# Side-chain choices in a minibinder for a Knr4/Smi1-like protein

The target was a Knr4/Smi1-like domain-containing protein from Sphingomonadales.

Target sequence: MWFKRTPLPPSPAFEVGLGTPLERLRRWFDQEAIPIAPATAAQLAELERRCDVTLPDSFRAYLNALAPAEENWDAEMGNWWPIERIRTVPQEVEWGEAAHAQYLVFADYSIWCWAWAIACTDDANRGRIIIVGGGERFIADSFDEFVDKYLTDNGSVC

Starting minibinder: PFFFKKMVEKVDEIIEEAKDSGADDIIDEAKEIAEELVEENEPDRKKKRKLIELLKQLKKAAQ

This is the structural model for those sequences.
Amino acid sequence: MWFKRTPLPPSPAFEVGLGTPLERLRRWFDQEAIPIAPATAAQLAELERRCDVTLPDSFRAYLNALAPAEENWDAEMGNWWPIERIRTVPQEVEWGEAAHAQYLVFADYSIWCWAWAIACTDDANRGRIIIVGGGERFIADSFDEFVDKYLTDNGSVC
Amino acid sequence: PFFFKKMVEKVDEIIEEAKDSGADDIIDEAKEIAEELVEENEPDRKKKRKLIELLKQLKKAAQ
């Protein structure tokens, strides 16, 4: 028995607007009806404590302003994680390398086809974004650059 | 492959959260699509988007 295919609805057009990356990401979350539960100082401190990291400034600002209230997929199939779901690479995946013990996974693509993690290390990689799954590699040099790439060219964050 | 393992785990998690929410038809369809995706050499992007739509419905039903 074959299944009937329902045509996918077209993804809503997203217009790259003016503003900071966080202002543009907020408009994206609003368009995609992603509920927000901005992280409190206590929630941020708890994340840092349980993962043994110090958050990069831009990522802290993101969680404080826009942390999703729950997991949900946007039209580009990204699932941006609420703060209680965020964990280190080795906490999330069994194959996680010890070198990534202070990298925080904060979103996944297409039902965990791959994920993205931000380096919270005290080295030259601090704030850079890796793709997790199928060969870890750097795809952005900061959270703000990741957001810009995600909103303007999803292929560049693969 | 590891990406099917993570996908199946997520689907099962969402289904478990929604199992008592009167959403059996949606659960059945999500399971069928997930099984098809596991069997395909190159998973169909349209099936993946449909699965995501069903998972969203299940999450809403579980609330």

All structures and outcomes here were computed from models of the interface, not measured.

## The helices facing target Trp73, Met77 and Ile111

Variant 1 placed methionine instead of Ile14 in helix 1, with asparagine in place of Lys47 and histidine in place of Arg49 in helix 3. It was predicted to bind less well than the incumbent, the best design so far, here the starting one. Met14 still lay against target Trp73, and position 47 made no lasting contact. His49 kept arginine's packing on target Met77 but lost its hydrogen bond to the backbone of target Ala75, perhaps for lack of reach.

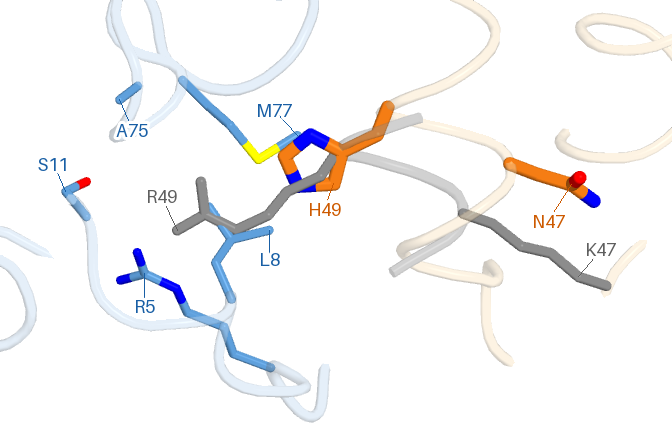
Histidine in place of Arg49 and asparagine in place of Lys47, with old side chains gray, new ones orange and target residues, including Ala75 and Met77, blue. Only one of the repeated predictions is pictured each time, with dashes for its possible hydrogen bonds; the text follows the consensus of the predictions, so the two can differ.

Variant 2, with phenylalanine in place of Arg45, valine in place of Leu55 and tyrosine in place of the terminal Gln63, greatly reduced modelled affinity. No reliable complex emerged. In helix 3, Arg45 had rested on target Met77, and Leu55 on target Trp73 and Ile111. The shorter valine may have left that greasy patch underfilled.

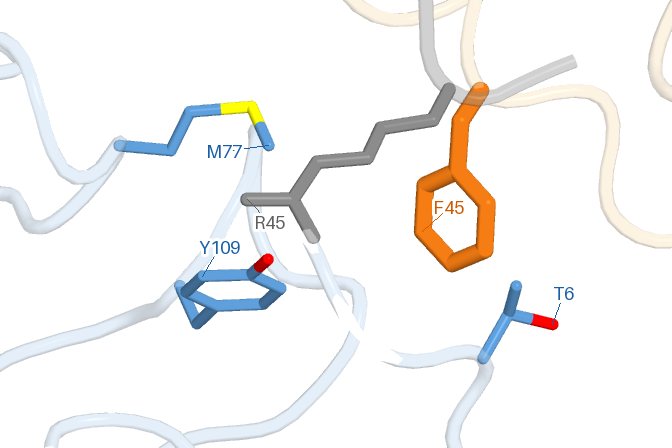
Phenylalanine in place of Arg45, with target Thr6, Met77 and Tyr109.

According to the prediction, variant 3, with leucine in place of Met7, histidine in place of Lys46 and phenylalanine in place of Leu55, bound worse than the incumbent. Leu7 in helix 1 still met target Ile111, Phe55 retained leucine's partners, and His46 in helix 3 gained target Thr6. Although binder Arg45 left target Met77, the contacts offered no clear explanation.

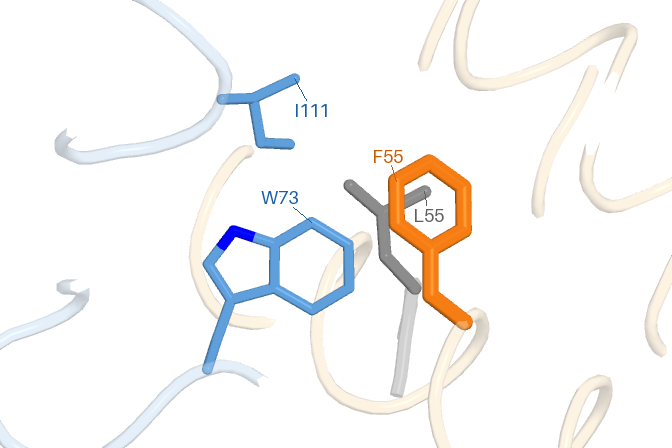
Phenylalanine in place of Leu55, with target Trp73 and Ile111.

Asparagine in place of Glu32, tyrosine in place of Asp44 and arginine in place of Leu55, combined in variant 4, were predicted to hinder binding severely. The binder's placement became uncertain. Neither Glu32 in helix 2 nor Asp44 in the loop before helix 3 had steadily touched the target. Suspicion therefore fell on Arg55, which put a charge where leucine had covered nonpolar surface.

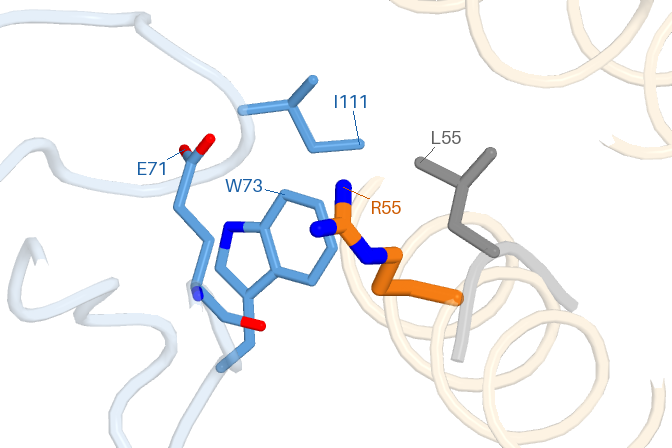
Arginine in place of Leu55, laid onto the earlier design's pose, with target Glu71, Trp73 and Ile111.

Variant 5 carried valine in place of Lys5, arginine in place of Ile14 and methionine in place of Asp44, and its computed affinity fell sharply. It found no dependable binding position. Valine could not continue the salt bridge from Lys5 in helix 1 to target Glu94, while arginine replaced a hydrophobic neighbor of target Trp73. Either could have contributed.

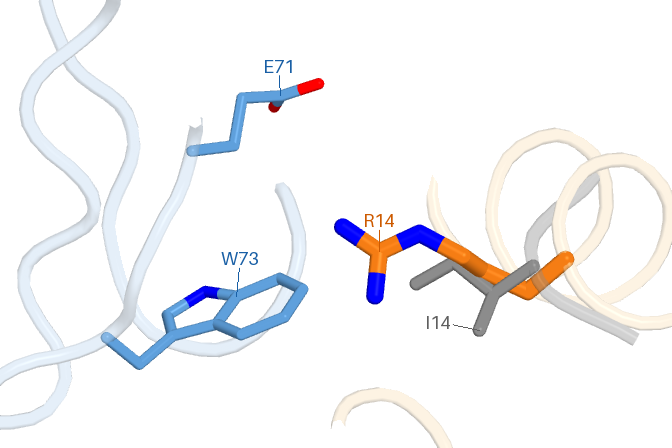
Arginine in place of Ile14, with target Glu71 and Trp73.

## The surface around target Trp95, Trp112 and Cys113

With glutamate in place of Phe2, arginine in place of Lys6 and lysine in place of Arg45, variant 6 was predicted to bind worse than the incumbent. At the start of helix 1, Glu2 lost phenylalanine's packing on target Trp95 and Gly133. Arg6 stayed against target Trp112 but lacked lysine's salt bridge and backbone hydrogen bond to target Glu92. Lys45 kept target Met77 and added Leu8, but the binder shifted and its Lys5 parted from target Glu94. Conserving charge had not conserved the interactions.

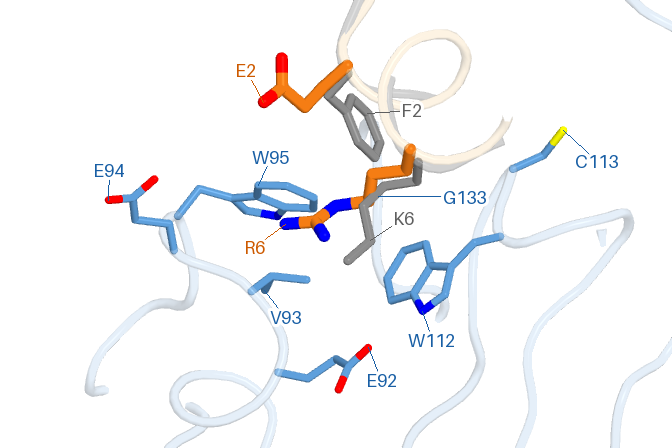
Arginine in place of Lys6 and glutamate in place of Phe2, with target Glu92, Trp95, Trp112 and Gly133.

In variant 7, glycine in place of Pro1, histidine in place of Phe3 and phenylalanine in place of Lys48 were predicted to help binding. All were carried into the new incumbent. The terminal residue remained free of the target, and His3 gave up packing on target Cys113. In helix 3, Phe48 traded lysine's hydrogen bonds to target Ser110 for packing on target Phe3, Ile111 and Cys113. Burying a broad ring plausibly repaid more than those bonds, with which water competes.

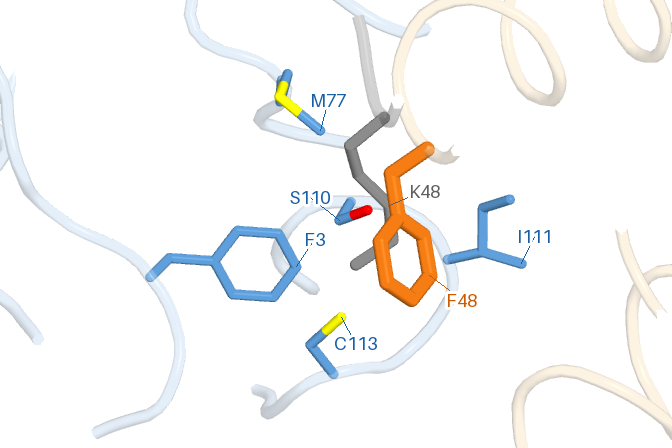
Phenylalanine in place of Lys48, with target Phe3, Ser110, Ile111 and Cys113.

Variant 8, with methionine in place of Lys6, leucine in place of Pro43 and threonine in place of Arg45, raised modelled affinity and became the incumbent. Met6 surrendered the polar bonds to target Glu92 but packed against it and Val93, as well as Trp95 and Trp112. In the loop, proline had met target Phe3, whereas Leu43 also reached Cys113 and Trp114. Thr45, like the arginine, only grazed the target. Fuller hydrophobic coverage at either 6 or 43 could explain the gain.

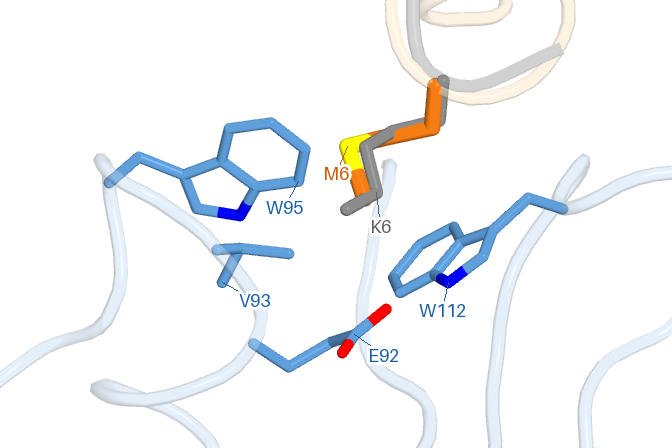
Methionine in place of Lys6, with target Glu92, Val93, Trp95 and Trp112.

## Helix 3 and its preceding loop

According to the prediction, methionine in place of Leu51, valine in place of Ile52 and glutamine in place of Leu55 made variant 9 bind far worse than the incumbent. No trustworthy arrangement was found. All three original residues had packed on target Ile111. Ile52 had also met target Trp73, Met77 and Ser110, and Leu55 had shared Trp73. Shortening one side chain and making another polar probably disrupted this cluster.

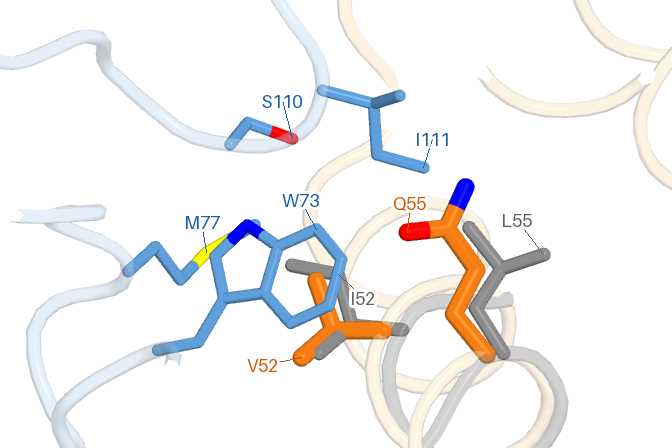
Valine in place of Ile52 and glutamine in place of Leu55, laid onto the earlier design's pose, with target Trp73, Met77, Ser110 and Ile111.

Valine in place of Ile15, isoleucine in place of Leu43 and leucine in place of Phe48 were expected to hinder binding in variant 10. Position 15 in helix 1 made no lasting contact either way. Ile43, which branches closer to the backbone than leucine, only brushed target Arg5 and Trp114. Leu48 kept target Cys113 but lost Ile111. Shape apparently mattered as well as hydrophobicity.

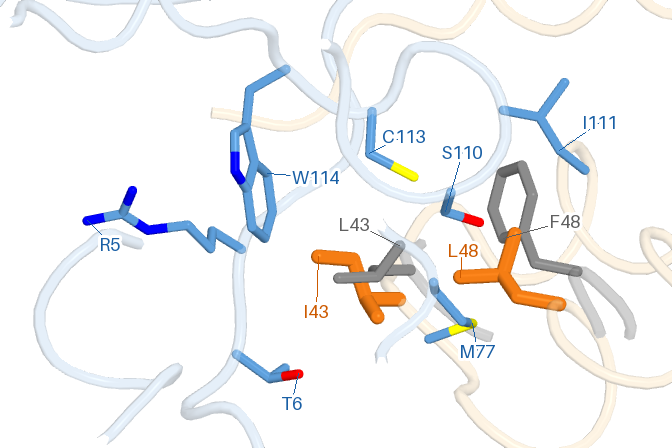
Isoleucine in place of Leu43 and leucine in place of Phe48, with target Ile111, Cys113 and Trp114.

## Helix 1 near target Arg85 and Glu92

Variant 11, with glutamate in place of Lys10, lysine in place of Glu13 and lysine in place of Gln63, enhanced computed affinity and became the incumbent. Lys10 had paired with target Glu71 while lying near the like-charged Arg85. Glu10 instead bridged to Arg85, kept target Ile111 and added Trp112. Terminal Lys63 gained a salt bridge to target Glu70. These pairings may have outweighed the new repulsions, since Glu10 lay near target Glu71 and Glu92, and the formerly free position 13 put its lysine near Arg85.

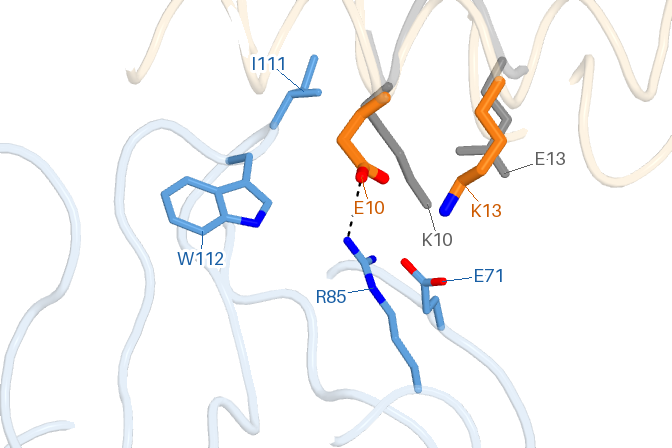
Glutamate in place of Lys10 and lysine in place of Glu13, with target Glu71, Arg85, Ile111 and Trp112.

With aspartate in place of Met7, tyrosine in place of Glu10 and tyrosine in place of Ile52, variant 12 was predicted to bind far worse than the incumbent. The model could not place it with confidence. Asp7 brought charge to the site facing target Ile111, Tyr10 removed the partner of target Arg85, and Tyr52 may have crowded the space isoleucine had filled. Their effects could not be separated.

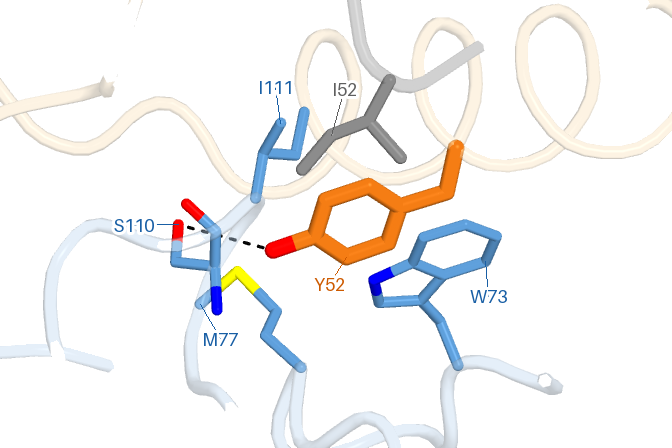
Tyrosine in place of Ile52, with target Trp73, Met77, Ser110 and Ile111.

In variant 13, alanine in place of His3, lysine in place of Met6 and methionine in place of Phe48 hindered predicted binding. Ala3 lost a glancing contact with target Trp112. Lys6 recovered its bonds to target Glu92 while keeping methionine's packing partners. However, Met48 held target Ile111 without Cys113, and binder Leu43 left target Trp114, suggesting that the cost lay around position 48.

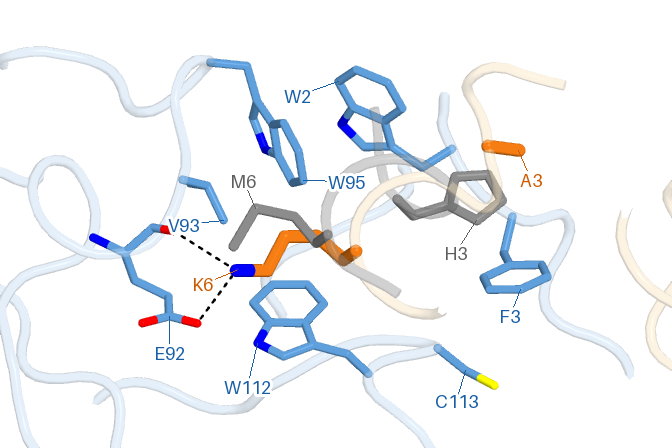
Lysine in place of Met6 and alanine in place of His3, with target Glu92, Val93, Trp95 and Trp112.

Variant 14 combined lysine in place of Met6, glutamate in place of Thr45 and serine in place of Phe48, and lowered modelled affinity. Lys6 again bonded to target Glu92, and position 45 remained marginal. The small Ser48 merely skimmed the surface, and binder Leu43 again lost target Trp114. The repetition hinted that Phe48 supported the loop's packing, although both variants also carried Lys6.

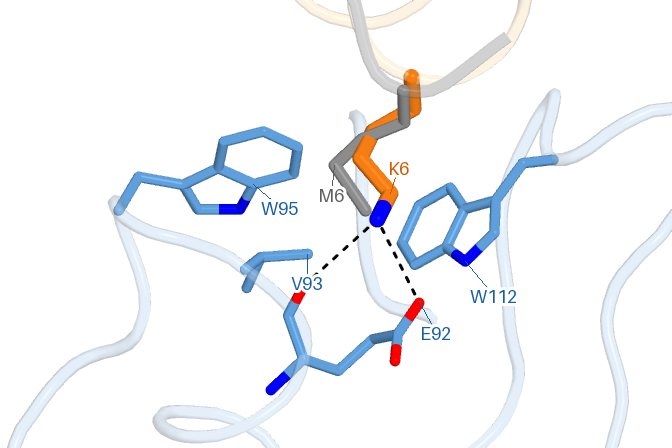
Lysine in place of Met6, with target Glu92, Val93, Trp95 and Trp112.

## The surface from target Met77 to Trp114

According to the prediction, variant 15, with leucine in place of Phe2, tyrosine in place of Arg49 and asparagine in place of Ile52, bound much worse than the incumbent. It yielded no credible complex. Phe2 had by now no persistent target contact, so the other substitutions were likelier causes. Tyr49 removed the arginine that bonded to target Ala75, and Asn52 put a polar amide amid target Trp73, Met77 and Ile111.

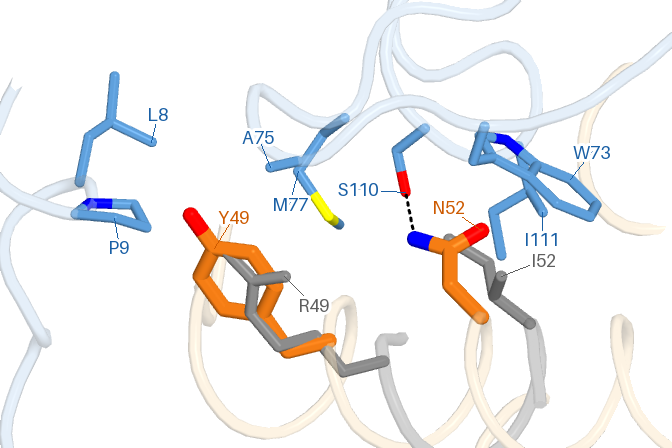
Asparagine in place of Ile52 and tyrosine in place of Arg49, with target Trp73, Ala75, Met77 and Ile111.

Alanine in place of Ile14, tyrosine in place of Leu43 and isoleucine in place of Phe48 were predicted to hinder binding in variant 16. Ala14 lost a faint contact with target Trp73. Tyr43 exchanged packing on target Cys113 and Trp114 for a hydrogen bond to Ser110, while Ile48 made only light contact. Binder Arg49 also lost its bond to target Ala75. The new hydrogen bond seemed poor compensation.

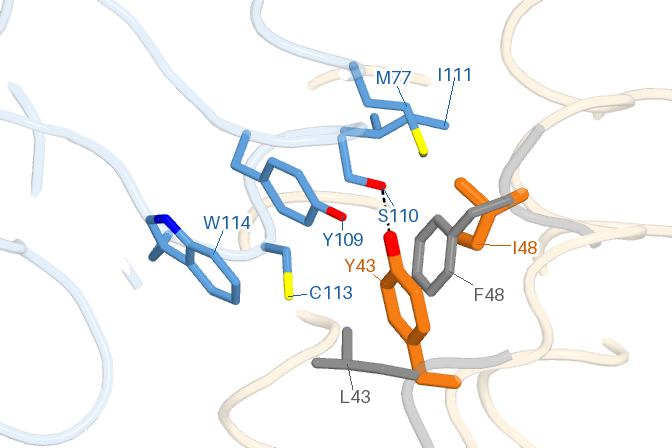
Tyrosine in place of Leu43 and isoleucine in place of Phe48, with target Ser110, Ile111, Cys113 and Trp114.

Variant 17, with tryptophan in place of Phe2, leucine in place of Phe48 and isoleucine in place of Leu55, reduced computed affinity. Trp2 restored packing on target Trp95 and Gly133, and Ile55 kept target Trp73 and Ile111. As in variant 10, Leu48 reached target Cys113 but not Ile111, making the missing ring the likeliest cause.

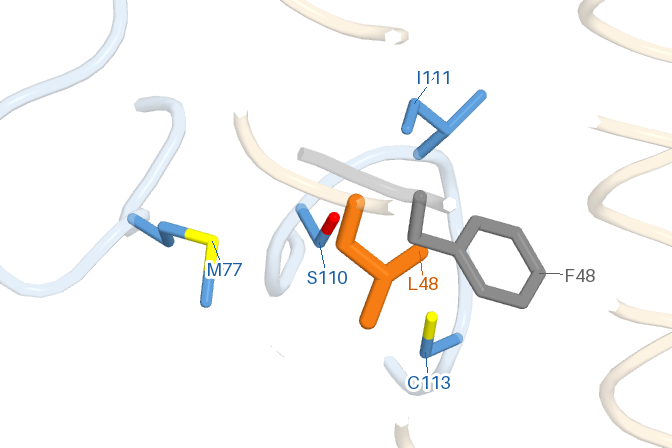
Leucine in place of Phe48, with target Met77, Ser110, Ile111 and Cys113.

## What the target asked of a binder

The best design was variant 11, which included the substitutions of variants 7 and 8. It had a confidently modelled interface and was predicted to bind far better than the starting design.

Final sequence: GFHFKMMVEEVDKIIEEAKDSGADDIIDEAKEIAEELVEENELDTKKFRKLIELLKQLKKAAK

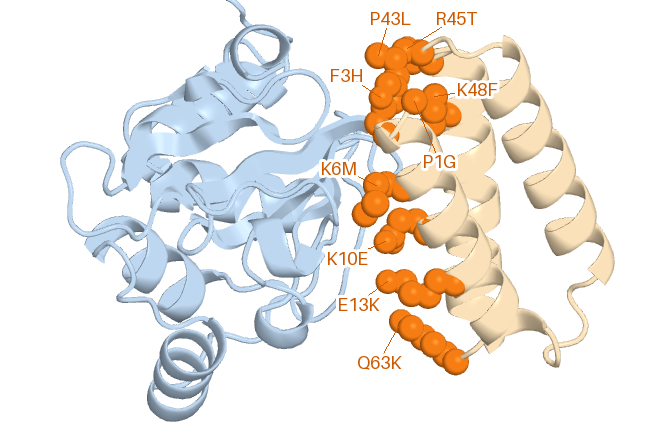
The final complex, with the target pale blue, the binder pale orange and side chains that differ from the start as orange spheres.

Because substitutions always came in groups, each positional preference remained an inference. The predictions favored a hydrophobic center, with binder Met7, Leu51, Ile52 and Leu55 around target Ile111 and the latter two also on Trp73. Beside it they favored phenylalanine at 48, spanning target Ile111 and Cys113, and leucine at 43, against Cys113 and Trp114. Methionine at 6 suited target Val93, Trp95 and Trp112, although lysine reached the same residues.

Around this center, the favored design paired binder Lys5 with target Glu94, Glu10 with Arg85 and Lys63 with Glu70, while binder Arg49 bonded to the backbone of target Ala75.

The predictions argued against polar or charged residues at binder positions 7, 52 and 55, against resizing Ile52 or shortening Leu55, and against trading the ring at 48 for an aliphatic or small polar side chain. Close-fitting nonpolar packing generally fared better than polar bonds gained in its place.